# Mutating a nanobody against a cytochrome c domain

The target is a cytochrome c domain-containing protein from Alphaproteobacteria. Its site combines a helical stretch with neighbouring loops and is rich in alanine and proline.

Target sequence: MLAIAGSAQAQDCAPQAFAPCQACHALTPDAGTRPGPQLAGVVGRPVAGDPGFDYSPALRTARDRGDVWTRDRLDTFLSDPEAMYPGLWMGSPPIRDANLRSALLCVLERGR

Starting nanobody: EVQLVESGGGLVQAGGSLRLSCVASGIITDRNVYAWYRQPPGNERDWVATIKKDIISYADSVKGRFTVSRDNAKNTLYLQMNSLEPEDTATYYCWDLRRFIWGQGTLVTVSS

Predicted structure:
């Protein structure tokens, strides 16, 4: 079973698509602090779901209405974060390339 | 127009030190995220360190050897690299999250 765990980490995704996101986000529990929350298992979790993280007011409002990070919500978010959540503190530019968004979503769905 | 210009690279012996600079033509702000990445010859660009306001994070491979800092009055980010190893040989880039721009890079070569 050890070989299966080792080989699952990068098999079906382009993990380098996540490289620019690493400046702010870890995909695993992080020993250090980063500007953004860790994203392991983010697909299916509540928006702004880490009570210890200081989210933007727009994201806290989404949490309060029960929004969940679905694949589709993440795709829309990555395509234009400011349009989806005006005033968002995460200042990432829109990712207009659908292939790049698909590669990122693959990484986020795998969590690894 | 905002641009990032890295400098300070060069040839250094293993165990040596270098300080890299990244001069931004625009104002460096506390709300933005800035990072250092490096690209070893023939390899992908790897995350090195991040700075946002009071949050500073390092890749495990450089913790304890590299220190990132900034001087807002000079619009300059720094990467102090100590105890350099041949594996640190790479082109080093600074990165501005909000503007999604990279500098041109500065080459660091660490010889045995």
């Amino acid at each position: 079973m050890l070989a299966i765990a080792g080989s699952a980490q990068a098999q079906d995704c382009a993990p380098q698509a996540f490289a620019p996101c690493q400046a702010c986000h870890a995909l695993t529990p992080d020993a250090g602090t980063r500007p953004g929350p860790q994203l392991a298992g983010v697909v299916g979790r509540p928006v702004a779901g880490d009570p210890g993280f200081d989210y933007s007011p727009a994201l806290r409002t989404a949490r309060d209405r029960g929004d969940v990070w679905t694949r589709d919500r993440l795709d829309t978010f990555l395509s234009d974060p400011e349009a989806m959540y005006p005033g968002l503190w995460m200042g990432s530019p829109p990712i207009r390339d659908a292939n790049l968004r698909s590669a990122l979503l693959c990484v986020l769905e795998r969590g690894r | 127009e905002v641009q990032l210009v890295e400098s300070g690279g060069g040839l250094v012996q293993a165990g040596g030190s270098l300080r890299l600079s990244c001069v931004a033509s625009g104002i460096i702000t506390d709300r933005n995220v800035y990072a250092w990445y490096r690209q070893p010859p023939g390899n992908e660009r790897d995350w090195v360190a991040t700075i946002k306001k009071d949050i500073i994070s390092y890749a495990d491979s450089v913790k304890g050897r590299f220190t990132v800092s900034r001087d807002n009055a000079k619009n300059t980010l720094y990467l102090q690299m100590n105890s350099l190893e041949p594996e640190d040989t790479a082109t080093y880039y600074c990165w501005d999250l909000r503007r999604f721009i990279w500098g041109q890079g500065t080459l660091v070569t660490v010889s045995s």

Numbering runs sequentially along each chain, without an antibody scheme. The nanobody's framework meets the target's helical stretch around A19–A23, CDR2 lies against the T33–P35 loop, and CDR3 reaches S92 and P93. Nothing here is measured: every structure is predicted, and every binding outcome is inferred from those models. Mutations are always in the nanobody, and each design is compared with its parent, the best design so far.

## F100G

F100, in CDR3, rests on target P93. With glycine there, predicted affinity is essentially unchanged, and the parent stays. G100 only grazes P93, which suggests that the phenyl ring contributes little.

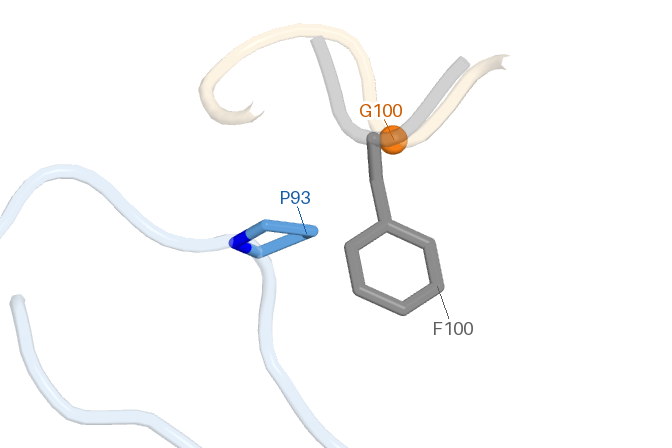
F100G beside target P93, with the old side chain gray, the new one orange and the target blue. These views use one predicted model apiece and draw its polar contacts as dashes; the discussion ignores those that don't recur across predictions.

## A35V

A35, in CDR1, lightly brushes target A23. Valine is predicted to impair binding severely. No reliable pose emerges; there may be no room for a branched side chain here.

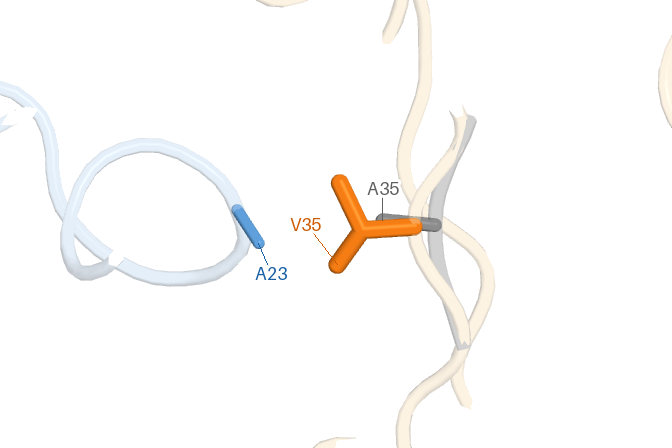
A35V laid onto the parent's pose, with target A23.

## F100W

This design gives tryptophan the place of F100 against target P93. Predicted affinity is higher, and F100W is carried forward. W100 packs against P20, S92 and P93, while nanobody R98 gains contact with target G91. The larger ring probably helps by spanning helix and loop, with prolines offering good surfaces for aromatic packing.

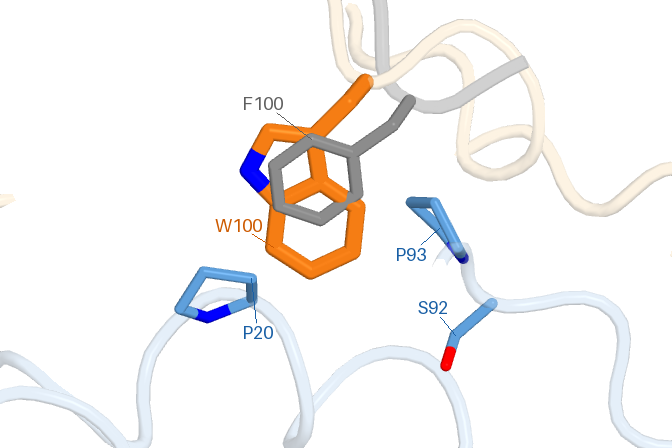
F100W with target P20, S92 and P93.

## L97T

L97, in CDR3, lies against target G91 and S92. Threonine leaves predicted binding about level and is not kept. T97 only skims A23, C24, G91 and P93, and nanobody R98 loses its packing on G91, so these contacts seem dispensable.

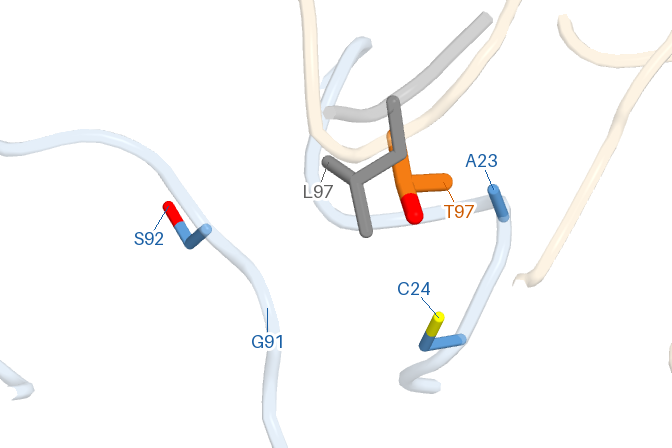
L97T with target A23, C24, G91 and S92.

## T50V

T50, in CDR2, hydrogen-bonds to the backbone of target A23 and packs against A23 and P35. Predicted affinity is lower with valine. V50 keeps the packing but lacks the hydroxyl, and the lost hydrogen bond is the likely cost. A new bond from nanobody K52 to the target's W89 backbone does not compensate.

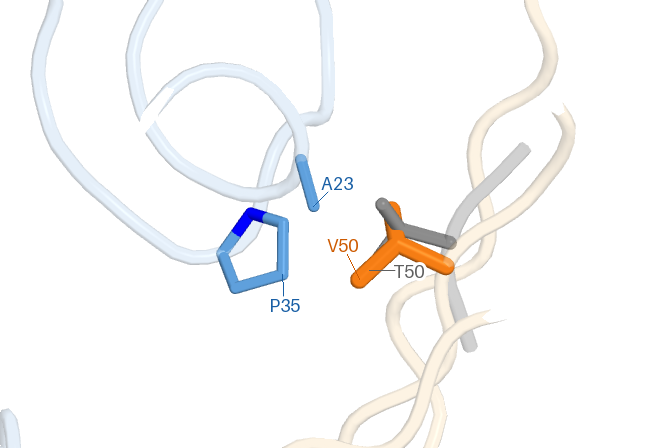
T50V with target A23 and P35.

## V33T and R98S

Nanobody V33 contacts target C24, and R98 contacts G91. Together these mutations are predicted to impair binding. T33 still meets C24, but S98 hardly reaches G91. Nanobody Y37 also loses its hydrogen bond to the A23 backbone, and L97 leaves S92. Neither mutation can be singled out.

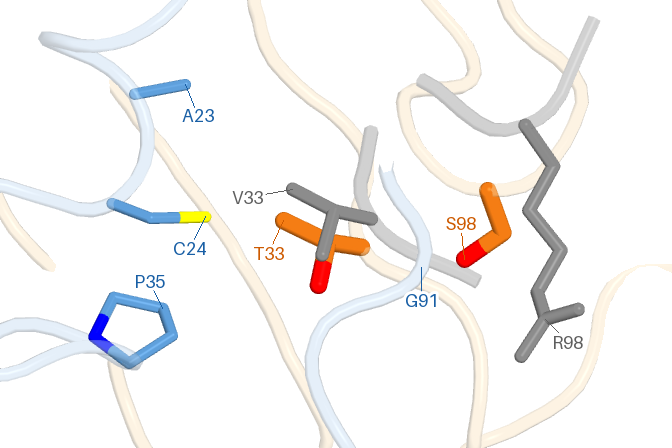
V33T and R98S with target A23, C24, P35 and G91.

## T50S and S57T

T50 binds the target's A23 backbone and touches P35; S57, also in CDR2, hydrogen-bonds to the T33 backbone and packs against R34. The pair lowers predicted affinity. Both hydrogen bonds survive, but S50 and nanobody I55 lose contact with P35, and R98 with G91. Thinner packing may be responsible, though the two mutations are not separated.

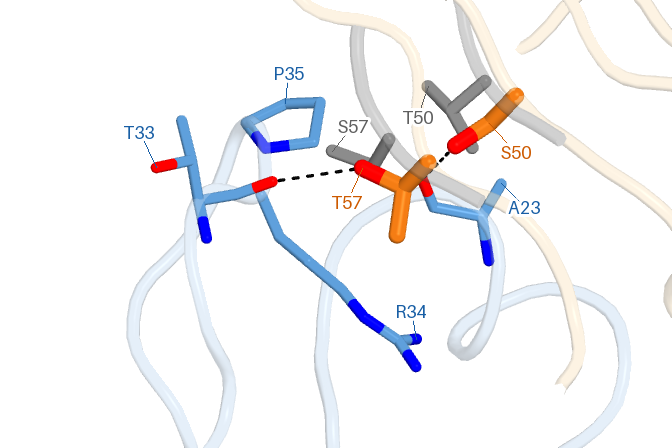
T50S and S57T with target A23, T33, R34 and P35.

## S57Y and L97T

S57 meets target T33 and R34, while L97 sits on G91 and S92. This design is predicted to improve binding and becomes the parent, with both mutations. Y57 gives up the backbone hydrogen bond but lies along T33, R34 and P35, and T97 makes only glancing contacts. Nanobody W100 gains target I95, while V33, K52 and I55 each lose some packing. Since L97T alone was neutral, the tyrosine's broad face probably supplies the gain.

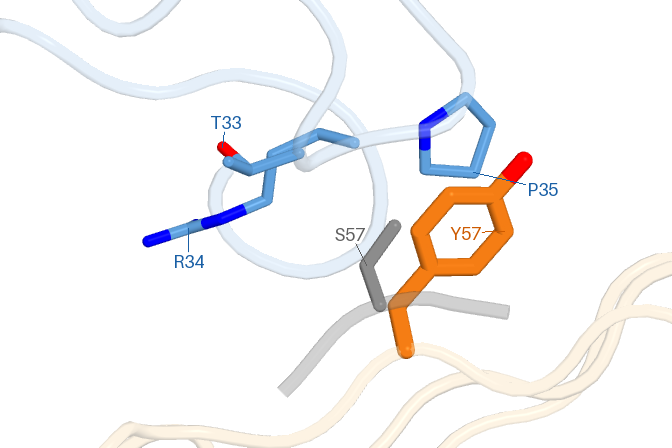
S57Y with target T33, R34 and P35.

## Y57L and W95Y

Y57 covers target T33–P35, and W95, in CDR3, rests on P20. Predicted affinity falls sharply with leucine and tyrosine in their places. The model finds no dependable pose, so contacts cannot show which mutation is responsible.

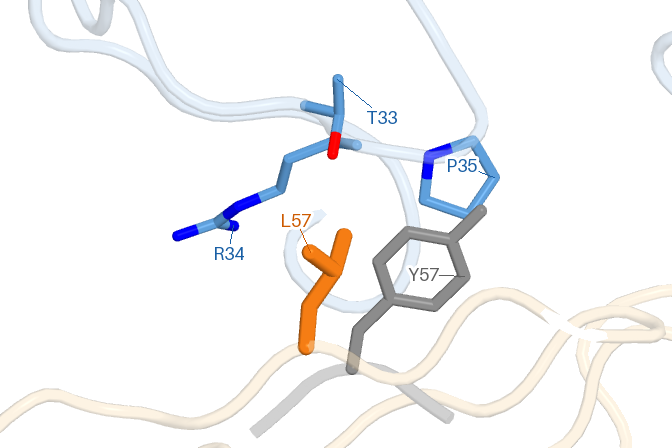
Y57L with target T33, R34 and P35.

## A35Y and Y57Q

Nanobody A35 just reaches target A23, and Y57 lines the T33–P35 loop. The combination is predicted to impair binding greatly, and its pose is uncertain. Crowding at position 35 would agree with A35V, but losing the ring at 57 could matter too.

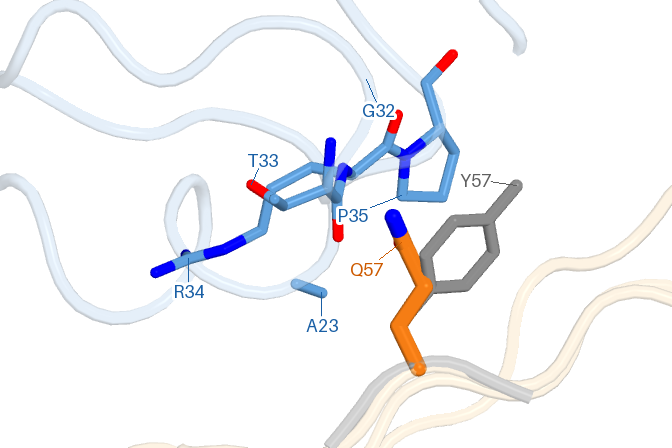
Y57Q laid onto the parent's pose, with target A23 and G32–P35.

## T50I and Y57Q

T50 holds the target's A23 backbone, and Y57 packs along T33–P35. Predicted affinity is much lower for this pair, with no convincing pose. Isoleucine removes the hydroxyl, as valine did, and glutamine removes the aromatic face; either or both may be costly.

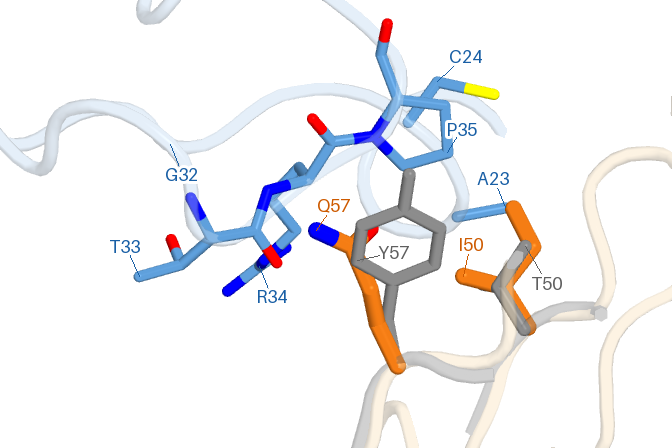
T50I and Y57Q laid onto the parent's pose, with target A23, C24 and G32–P35.

## W95F

W95 packs against target P20. Phenylalanine is predicted to improve binding, and W95F joins the parent. F95 touches the same proline, so the contacts do not explain the gain; the smaller ring may simply fit more easily.

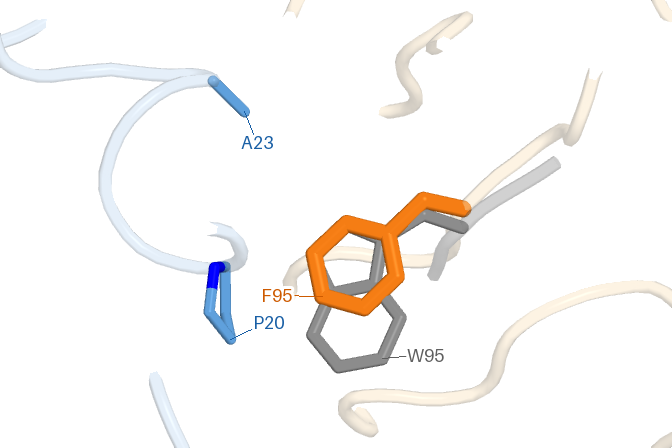
W95F with target P20 and A23.

## T97R

T97 sits loosely near target A23 and G91–P93. With arginine, predicted affinity drops steeply. R97 packs against C24, and nanobody Y37 loses its packing on A23 while gaining a hydrogen bond to the P20 backbone. A long, charged side chain may be hard to house in this largely nonpolar spot.

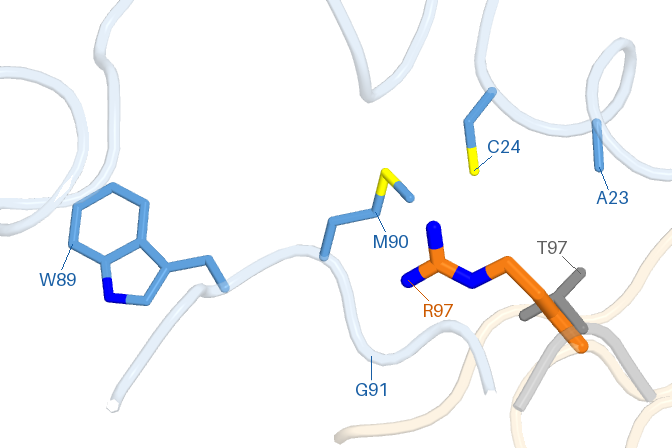
T97R with target A23, C24, W89, M90 and G91.

## F95I

F95 lies on target P20. Isoleucine is predicted to impair binding. I95 makes no lasting contact with the target, probably because it lacks the ring's reach.

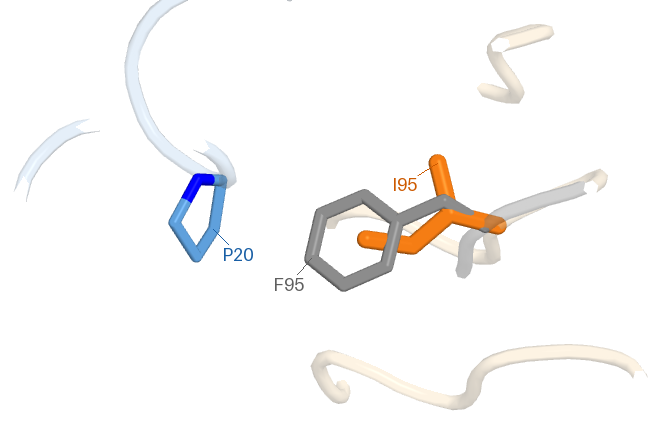
F95I with target P20.

## F95P and R98E

F95 contacts target P20, while R98 brushes G91–P93. Predicted affinity is far lower after both mutations. P95 loses steady contact, E98 remains peripheral, and nanobody W100 leaves target I95. Ring loss, proline's backbone constraint and the charge reversal could each contribute.

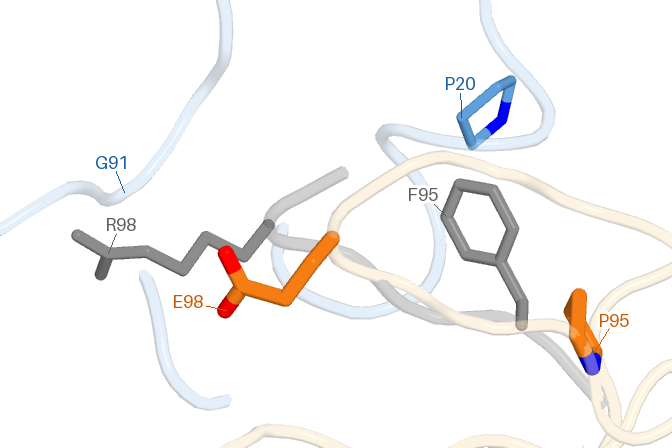
F95P and R98E with target P20 and G91.

## Y57W and R99S

Y57 spans target T33–P35, and R99, in CDR3, grazes P93. Predicted binding hardly changes, so the parent is retained. W57 covers the same residues and S99 stays marginal, suggesting that another large aromatic can serve at 57.

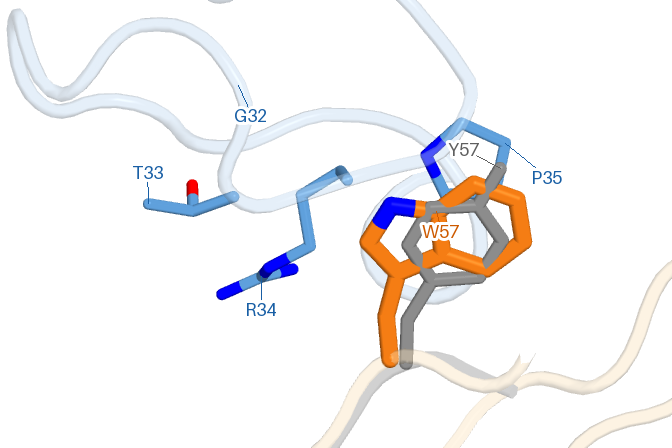
Y57W with target G32, T33, R34 and P35.

## F95V

Valine replaces the F95 ring that meets target P20. Predicted affinity is lower. V95 has no stable target contact, and nanobody Y37 trades packing on Q22 for a hydrogen bond to the P20 backbone. As with isoleucine, a short branched side chain seems unable to stand in for the ring.

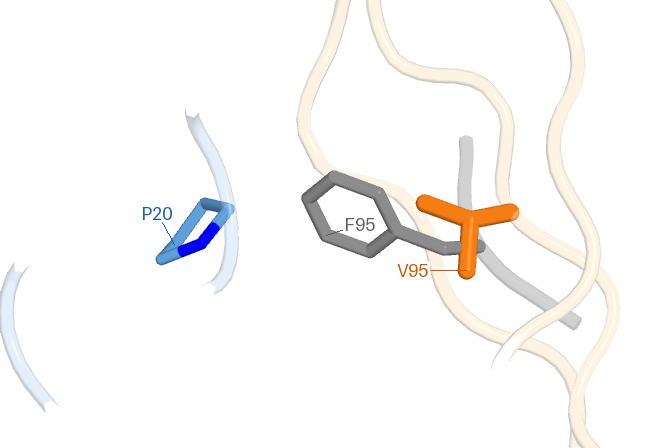
F95V with target P20.

## V33L and Y57Q

Nanobody V33 now only brushes target C24, while Y57 covers T33–P35. These mutations are predicted to impair binding heavily. The pose shifts: Q57 disengages, L33 skims W89 and G91, and nanobody Y37 loses A19 and Q22. A new salt bridge from nanobody K52 to target E82 does not rescue it. Every design with Y57Q fares badly, which casts suspicion on it, although it is never tested alone.

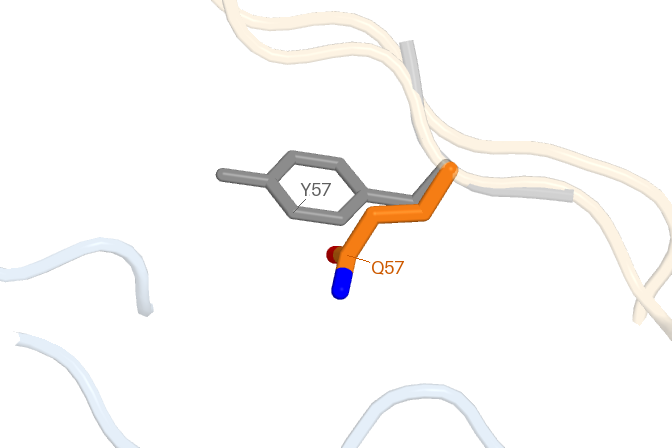
Y57Q with the parent laid onto the new pose, and no target residue close enough to draw.

## Y57D

Aspartate replaces Y57 along target T33, R34 and P35. Predicted affinity is lower. D57 forms a salt bridge with R34 and still touches T33, but loses P35, and nanobody Y37 and W100 shed some packing. An exposed charge pair is apparently worth less here than aromatic coverage.

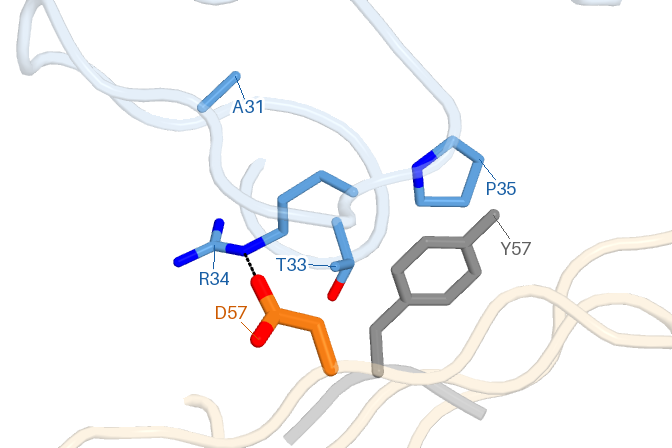
Y57D with target A31, T33, R34 and P35.

## The final design

The best design carries S57Y, W95F, L97T and F100W. Its predicted affinity is far higher than that of the starting nanobody, with moderate confidence in the modelled interface.

Final sequence: EVQLVESGGGLVQAGGSLRLSCVASGIITDRNVYAWYRQPPGNERDWVATIKKDIIYYADSVKGRFTVSRDNAKNTLYLQMNSLEPEDTATYYCFDTRRWIWGQGTLVTVSS

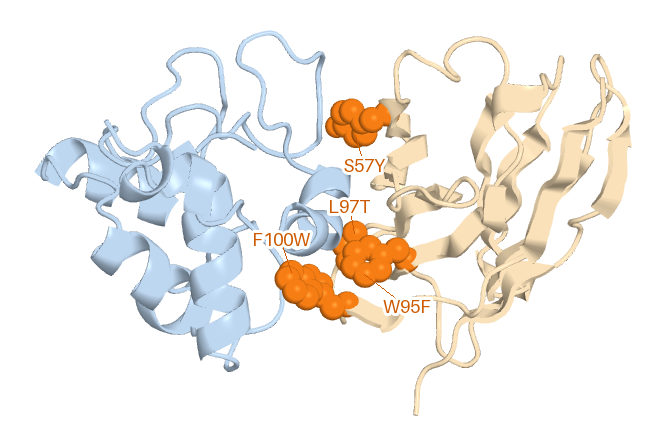
The final complex, with the target pale blue, the nanobody pale orange and mutated side chains as orange spheres.

## What this target wants

The predictions favor aromatic faces against the target's prolines. Nanobody position 57 suits tyrosine, and probably tryptophan, along T33–P35. Position 95 does best with phenylalanine on P20, and position 100 with tryptophan bridging P20, P93 and I95. Threonine is favored at 50, where it both hydrogen-bonds to the A23 backbone and packs against P35.

The nanobody's framework carries the rest: Y37 and W47 hydrogen-bond to the helical stretch and pack against it, E44 meets target Q16, and W102 meets P20. These positions are never mutated, so their preferences remain unknown.

The models argue for keeping alanine at nanobody position 35 and leucine or threonine at 97. They disfavor arginine at 97, branched aliphatic residues at 95, loss of the hydroxyl at 50, and exchanging the ring at 57 for aspartate, even when it gains a salt bridge.